The target was a carrier domain-containing protein from Planctomycetota, and the starting binder was a nanobody, numbered here sequentially along its chain. A structure prediction model supplied every structure and binding outcome below, so none was measured.

Target sequence: MTPSIADAVTTTIRSVLRDTGRDGREITPASVLAADIGLDSLDLAQTIVLLERSLGIDPFRSAPTTGSRPPLRTVSDLIAIYTSALNDSLDHS

Starting design: QVQLQESGGGLVQAGGSLRLSCAASGSSISNFVMGWYRQAPGKLRELVAAISDTLRTLYADSVKGRFTISRDNAKNTVYLQMNSLKAEDTAVYYCNAMLIDGDGVDRYWGQGTQVTVSS

In silico complex, binder last:
């Protein structure tokens, strides 16, 4: 059974929190990364690095030159970014 | 748009030291999480060190106590001081800049600088 992107995101956030003794916090798709979970910019950077390694996907490889950036406020936003990147990889590979 | 230029790589004897610099242009890095990554042949790129806009730092276990990341926002530059170098530190070292806010993530990479540690 292959874990979903949602499972990978949740597991990675818990791992980042565990490294600093902050495990046990509720994590749902609606959770706000900073306000509800308490991830700062370094925690988020670490989360992105770990997701890149576990999923093999880097949705941020190139900075956008045009158009809007996808939002990154909640857990669901992070899931959506990686889901979209996976779909793009399958379409262009 | 942020452009990143690494410098300071080269050939060094085991036990020696190098200081890498990453000069940024195009935008101020003061709100960025800055990082150094490395990639050895046949291996995945790995995070070596990162430093936040609030000066929190993170190090890979393999470099703790030997490497120090720092930033100078007035010079728009980030540094990696590498001491007690080992052969396994041989890799291309990449500077990375990451801006994370509620509007998303911007991530920029330099072209890399080679570090080679000989015995």
């Amino acid at each position: 059974m292959t874990p979903s992107i949602a499972d990978a995101v949740t597991t990675t956030i818990r791992s980042v929190l565990r490294d600093t003794g902050r495990d046990g916090r509720e994590i749902t798709p609606a959770s706000v990364l900073a306000a509800d979970i308490g991830l700062d910019s370094l925690d988020l950077a670490q989360t992105i690095v770990l997701l890149e390694r576990s999923l093999g996907i880097d949705p941020f490889r190139s900075a956008p030159t045009t158009g809007s950036r996808p939002p990154l406020r909640t857990v669901s936003d992070l899931i959506a970014i990686y889901t979209s990147a996976l779909n793009d990889s399958l379409d262009h590979s | 748009q942020v452009q990143l230029q690494e410098s300071g790589g080269g050939l060094v004897q085991a036990g020696g030291s190098l200081r890498l610099s990453c000069a940024a242009s195009g935008s101020s890095i003061s709100n960025f999480v800055m990082g150094w990554y490395r990639q050895a042949p046949g291996k995945l790129r790995e995070l070596v060190a990162a430093i936040s806009d609030t000066l929190r730092t993170l190090y890979a276990d393999s470099v703790k106590g030997r490497f120090t990341i720092s930033r100078d926002n007035a010079k728009n530059t980030v540094y990696l001081q590498m001491n007690s170098l080992k052969a396994e530190d041989t890799a291309v070292y990449y500077c990375n800049a990451m801006l994370i806010d509620g509007d998303g993530v911007d991530r920029y990479w330099g072209q890399g600088t080679q570090v080679t540690v000989s015995s």

The nanobody sat against the target's helix running from Ser41 to Arg53. At one end, Arg56 in its CDR2 loop formed salt bridges with target Asp40 and Asp43. Binder Val33, Tyr37, Met98 and Ile100 covered the helix's hydrophobic face, while the rest of CDR3 reached toward target Phe60, Arg69 and Leu72. Each trial made replacements in the best design so far, called the parent.

## Trial 1: M98I and V105A

With M98I and V105A applied to CDR3, predicted binding was maintained. Met98 had packed against target Ala45, whereas isoleucine only grazed Ala45 and Ile48. The smaller Ala105 gave up target Ile48 and Leu72 but kept Phe60. Neither replacement was carried forward.

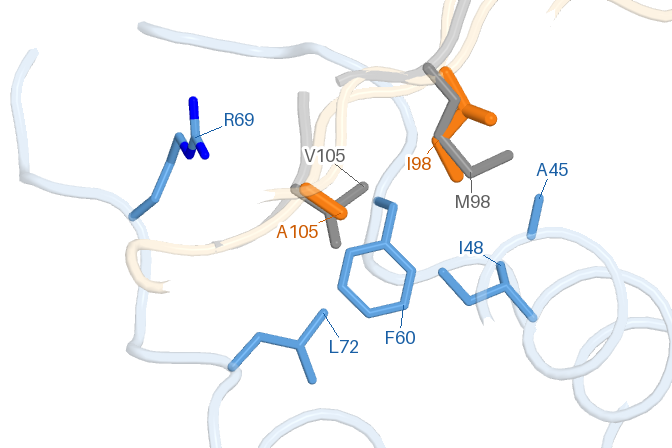
V105A and M98I near target Ala45, Ile48 and Phe60, with old side chains gray, new ones orange and target residues blue. Here and below, any dashes link polar atoms that lie close in one sampled model; the text goes by what most predictions agree on, which may be fewer bonds.

## Trial 2: D53S and R107S

D53S with R107S is worth a look, because it left modelled binding about level. In CDR2, Ser53 lost the hydrogen bond to target Ser41. In CDR3, Ser107 lost arginine's salt bridges to target Glu52 and Asp58 but still touched Phe60. Those polar links appeared dispensable here, and the parent stayed.

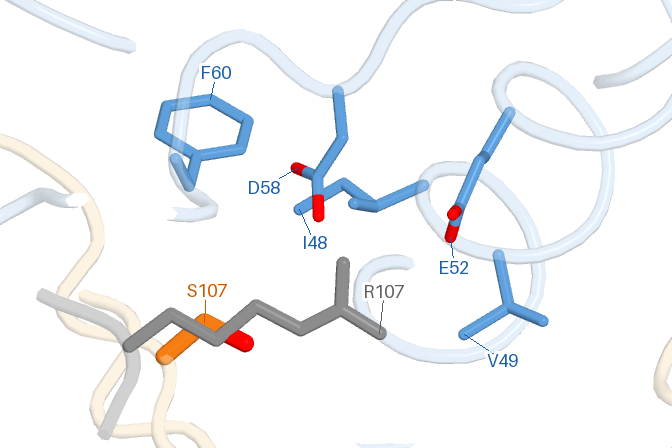
R107S beside target Glu52, Asp58 and Phe60.

## Trial 3: D53L, D103E and Y108Q

For D53L, D103E and Y108Q, predicted affinity went down, and the set was dropped. Leucine could not supply Asp53's hydrogen bond to target Ser41, and binder Asp106 lost its salt bridge to target Arg69. Position 103 stayed peripheral and 108 had no lasting contact. Since serine had lost the same hydrogen bond harmlessly, that loss alone was an unconvincing explanation.

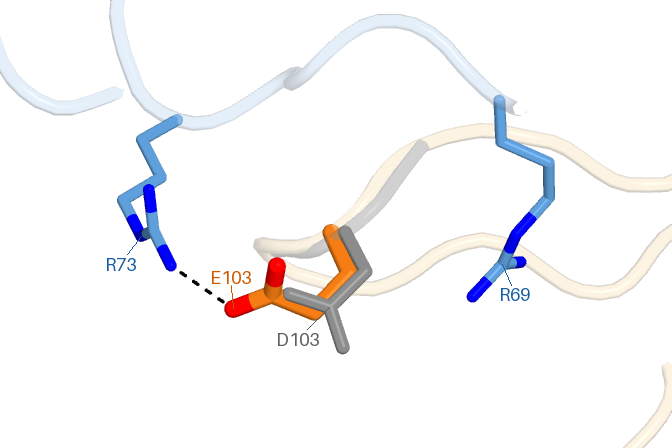
D103E near target Arg69 and Arg73.

## Trial 4: R56G

The model suggested that R56G hindered recognition, so Arg56 stayed. Glycine erased both salt bridges to target Asp40 and Asp43 and most of the packing on Leu42, and binder Asp53 let go of target Ser41. Arginine probably suited this spot by offering a positive tip to the acids and a hydrocarbon stem to the leucine.

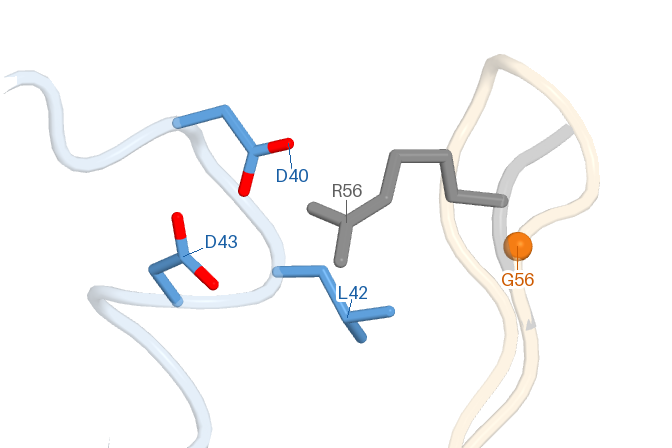
R56G beside target Asp40, Leu42 and Asp43.

## Trial 5: D103N, V105A and R107H

With D103N, V105A and R107H in place, binding was predicted to strengthen. His107 traded arginine's salt bridges for a hydrogen bond and packing with target Asp58, kept Phe60, and added a backbone hydrogen bond to it. Ala105 touched only Phe60, and Asn103 remained marginal. Framework Trp109 gained target Val49 and Arg61, while binder Leu58 eased off Leu42. The compact side chains may have let CDR3 settle closer, though none could be credited alone. This became the parent.

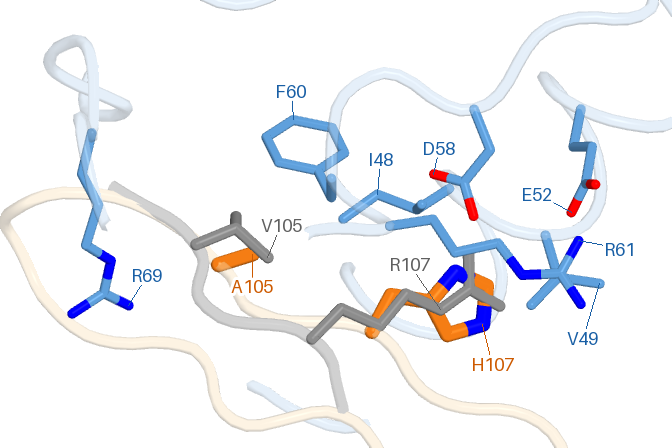
R107H and V105A near target Ile48, Glu52, Asp58 and Phe60.

## Trial 6: G102P

G102P merits a look, as it hardly moved predicted binding. Gly102 had only brushed target Leu72, while proline made a backbone hydrogen bond with it. The loop seemed to tolerate the stiffer residue, but the parent was retained.

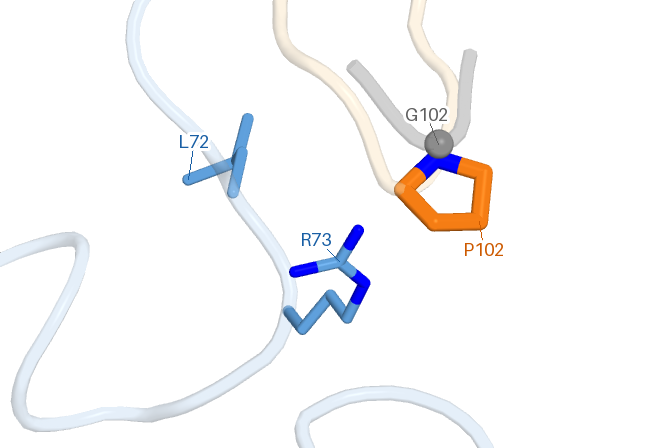
G102P near target Leu72 and Arg73.

## Trial 7: M98I

For M98I alone, computed affinity went up. Isoleucine covered target Ala45 and Ile48, just as methionine did in this parent, and binder His107 gained contact with Ile48. A branched, less flexible side chain may have fitted this hydrophobic patch better. It had brought no gain in trial 1, so its surroundings probably mattered. Ile98 joined the parent.

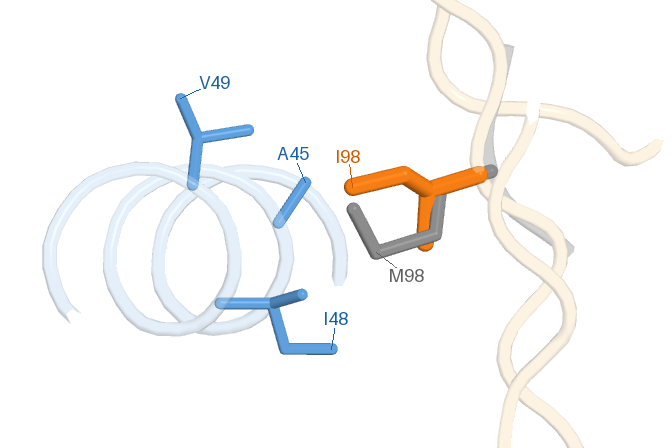
M98I against target Ala45, Ile48 and Val49.

## Trial 8: L58N

The model suggested that L58N in CDR2 had little effect on recognition. Leucine had only skimmed target Leu42 and Gln46, and asparagine skimmed Leu42 alone. Binder Ser52 picked up Leu42 as Asp53 lost its bond to target Ser41. This edge position apparently accepted a polar residue, but Leu58 stayed.

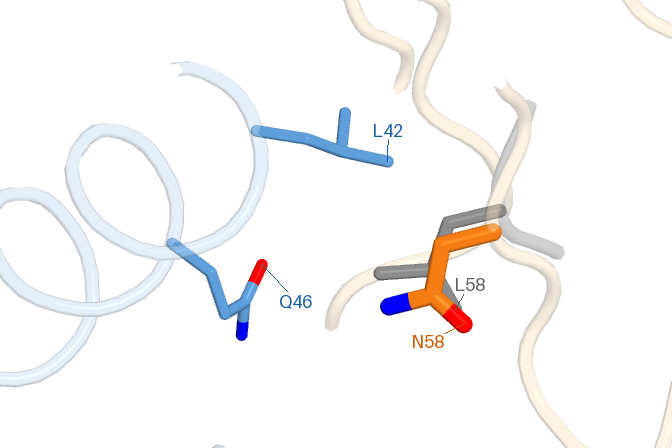
L58N near target Leu42 and Gln46.

## Trial 9: I100F, N103Q and H107W

With I100F, N103Q and H107W applied, modelled binding was reduced. Phe100 and Gln103 both reached target Leu72. Trp107 lost histidine's hold on target Ile48 and Asp58 and its backbone bond to Phe60, reaching Ser62 and Pro64 instead. The nanobody shifted, taking its Val33 off target Ala45 and its framework Leu44 and Arg45 off target Arg53. The larger rings may have displaced it, and the set was discarded.

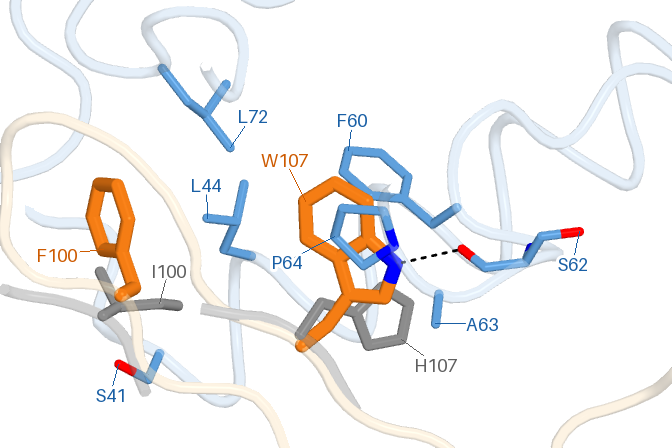
H107W and I100F near target Leu44, Phe60, Pro64 and Leu72, with the old binder laid onto the new pose.

## Trial 10: I51P and I98S

I51P with I98S deserves attention, because it severely impaired predicted binding. No reliable pose emerged, leaving no new contacts to inspect. Serine removed the hydrophobic side chain covering target Ala45 and Ile48, while proline could have distorted the strand entering CDR2, where Ile51 had scarcely met target Leu42. Either might have been responsible, and neither was kept.

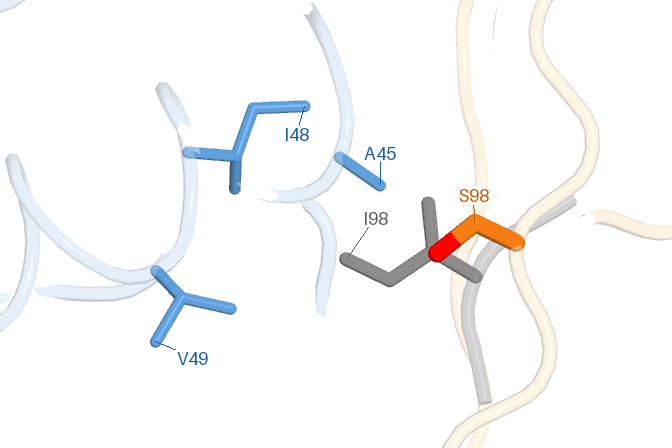
I98S near target Ala45, Ile48 and Val49.

## Trial 11: V33L, N103Q and G104V

For V33L, N103Q and G104V, predicted affinity fell. Leu33 in CDR1 kept target Ser41 and Leu42 but lost Ala45. Gln103 and Val104, at previously marginal positions, made new contacts including target Pro59, Pro64 and Pro70. However, the pose shifted and the framework lost target Val49 and Arg53. Loop contacts seemingly could not compensate for a poorer seat on the helix, and the parent stood.

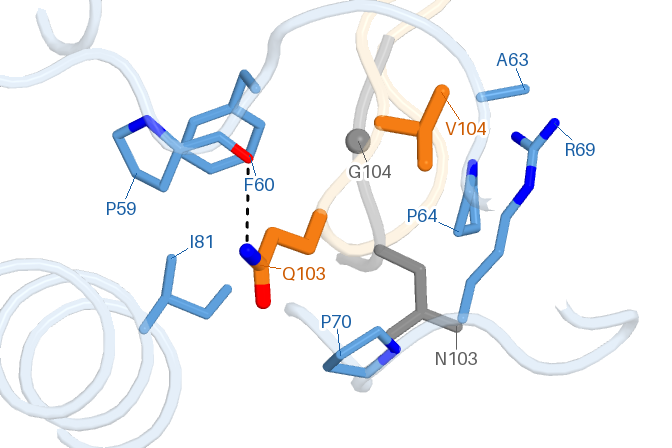
N103Q and G104V near target Pro59, Pro64 and Pro70, with the old binder laid onto the new pose.

## Trial 12: S52W

The model suggested that S52W in CDR2 greatly hindered recognition. Serine had lain lightly against target Ser41 and Leu42, and tryptophan yielded no dependable pose. There was probably too little room for its double ring, so Ser52 remained.

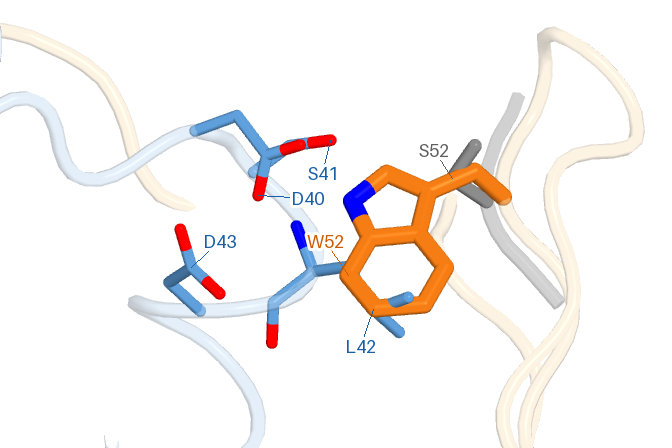
S52W near target Asp40, Ser41, Leu42 and Asp43, with the variant laid onto the earlier design's pose.

## Trial 13: A105V and H107S

With A105V and H107S applied, predicted binding weakened sharply. Val105 regained target Ile48 and Leu72, but Ser107 lost Ile48 and Asp58 while holding Phe60. Binder Ile98 also lost Ile48, Trp109 lost its hydrogen bond to target Glu52, and framework Arg45 came near the like-charged target Arg61. Valine and serine had coexisted harmlessly in trial 2, so the cost probably reflected undoing the newer CDR3 arrangement. Both were dropped.

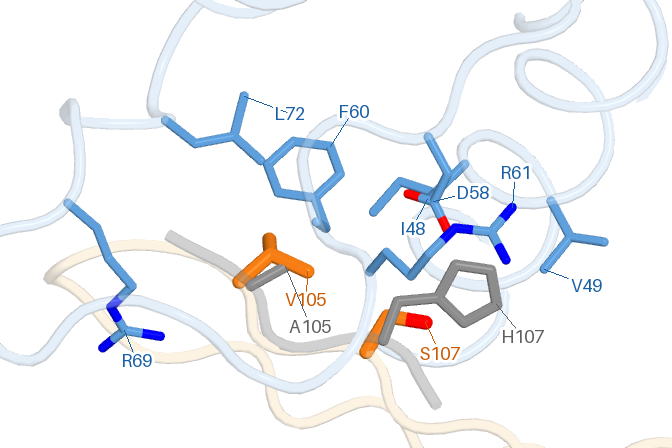
H107S and A105V near target Ile48, Asp58, Phe60 and Leu72.

## Trial 14: N103D and G104M

N103D with G104M is worth examining, since it left computed binding much the same. Asp103 gained packing on target Pro71 and a backbone bond to Leu72, while Met104, like glycine, made only glancing contact. Binder Asp101 lost its salt bridge to target Arg69, perhaps offsetting the gains. The parent was unchanged.

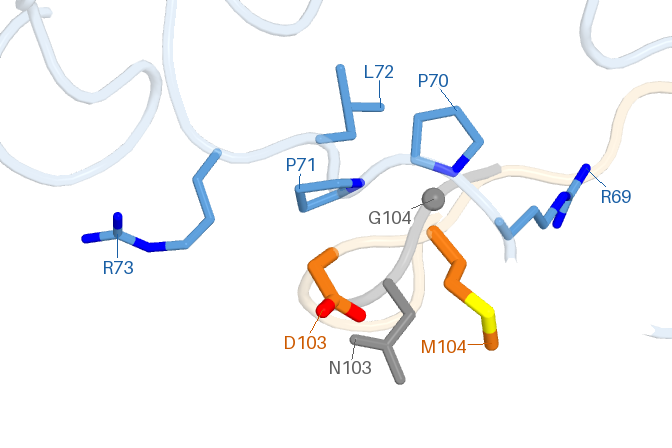
N103D and G104M near target Arg69, Pro71 and Leu72.

## Trial 15: R56K and D106Y

For R56K and D106Y, predicted affinity stayed flat. Lys56 kept target Asp40 and Leu42, lost Asp43, and avoided arginine's close approach to target Arg22. Tyr106 replaced a salt bridge to target Arg69 with packing. Binder Asp53 and Ile100 both lost target Ser41. Lysine apparently preserved enough of the charge and reach that glycine lacked, but neither replacement was adopted.

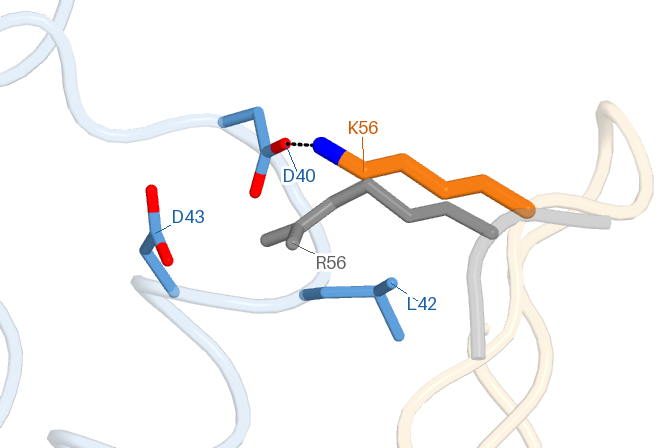
R56K beside target Asp40, Leu42 and Asp43.

## Trial 16: T57L and G102P

The model suggested that T57L with G102P enhanced recognition. As before, position 57 only brushed target Leu42 and position 102 only brushed Leu72, though binder Arg56 added packing on target Asp40. The contacts explained little. Loop shape may have mattered, but proline alone had been neutral in an earlier parent, so credit stayed with the pair. Both were carried forward.

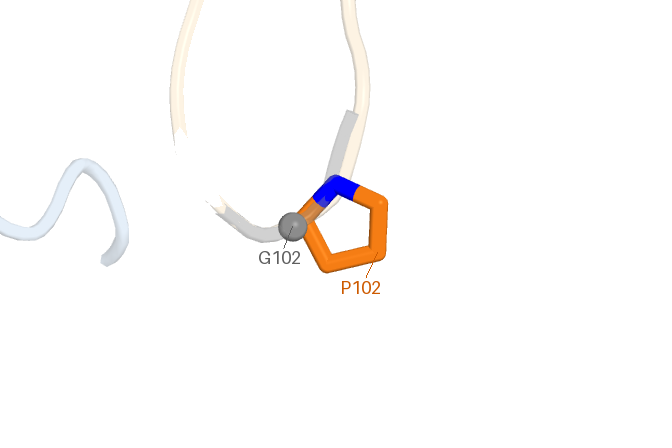
G102P, with no target residue close enough to be drawn.

## Trial 17: L55G

With L55G applied in CDR2, predicted binding held steady. Neither leucine nor glycine made lasting contact with the target, which plausibly explained the indifference. Leu55 stayed.

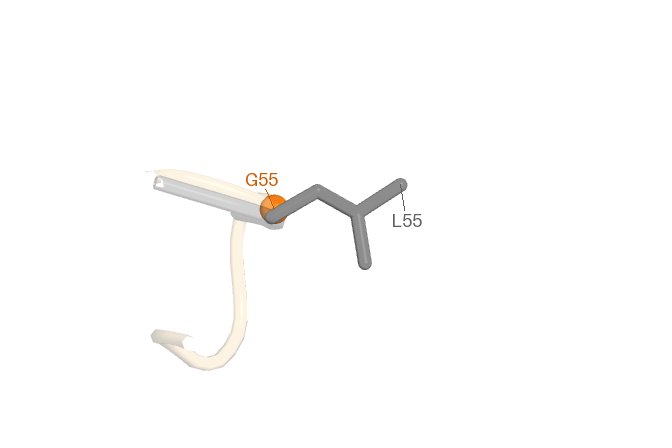
L55G, with no target residue near enough to appear.

## Trial 18: L57T and L58G

L57T with L58G bears a look, because it impaired modelled binding. Position 57 still only grazed target Leu42, but Gly58 lost leucine's packing on target Gln46. Binder Arg56 lost its bridge to target Asp43, and Asp53 its bond to Ser41. CDR2 may have lost support, through either replacement or both. Neither was kept.

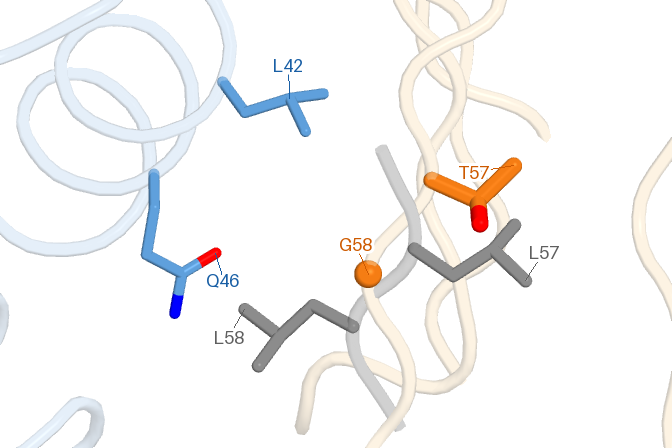
L58G and L57T near target Leu42 and Gln46.

## The resulting design

The best design came from trial 16 and carried T57L, M98I, G102P, D103N, V105A and R107H. It was predicted to bind far better than the start, with a confidently modelled interface.

Final design: QVQLQESGGGLVQAGGSLRLSCAASGSSISNFVMGWYRQAPGKLRELVAAISDTLRLLYADSVKGRFTISRDNAKNTVYLQMNSLKAEDTAVYYCNAILIDPNGADHYWGQGTQVTVSS

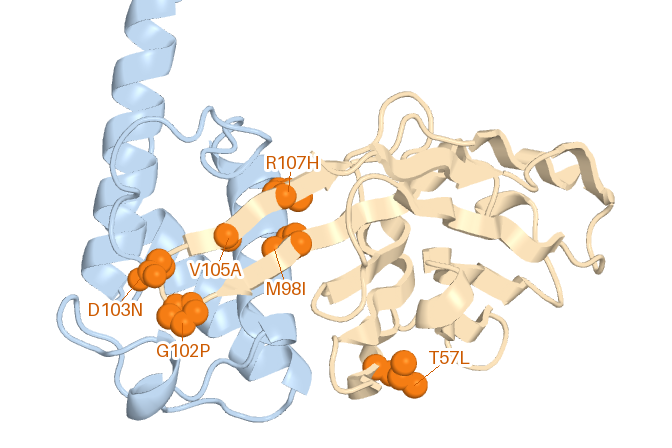
The whole final complex, with the target pale blue, the binder pale orange and the side chains that differ from the start as orange spheres.

The predictions favored covering the target's helix with medium-sized hydrophobic side chains: binder Val33, Ile98 and Ile100 over target Leu42, Leu44, Ala45 and Ile48. Framework Tyr37 and Trp109 covered target Val49, while framework Leu44 and Arg45 held target Arg53. At one end, the target's Asp40 and Asp43 called for a long, positive side chain at binder position 56. At the other, its Asp58 and Phe60 were best met by His107, able both to pack and to hydrogen bond, alongside a small Ala105. Leu57 and Pro102 were favored together, for unclear reasons.

The predictions argued against tryptophan at binder position 52 and glycine at 56. They also disfavored combinations that put proline at 51 with serine at 98, stripped back 57 and 58, restored Val105 while removing His107, or added bulk that moved the framework off the helix.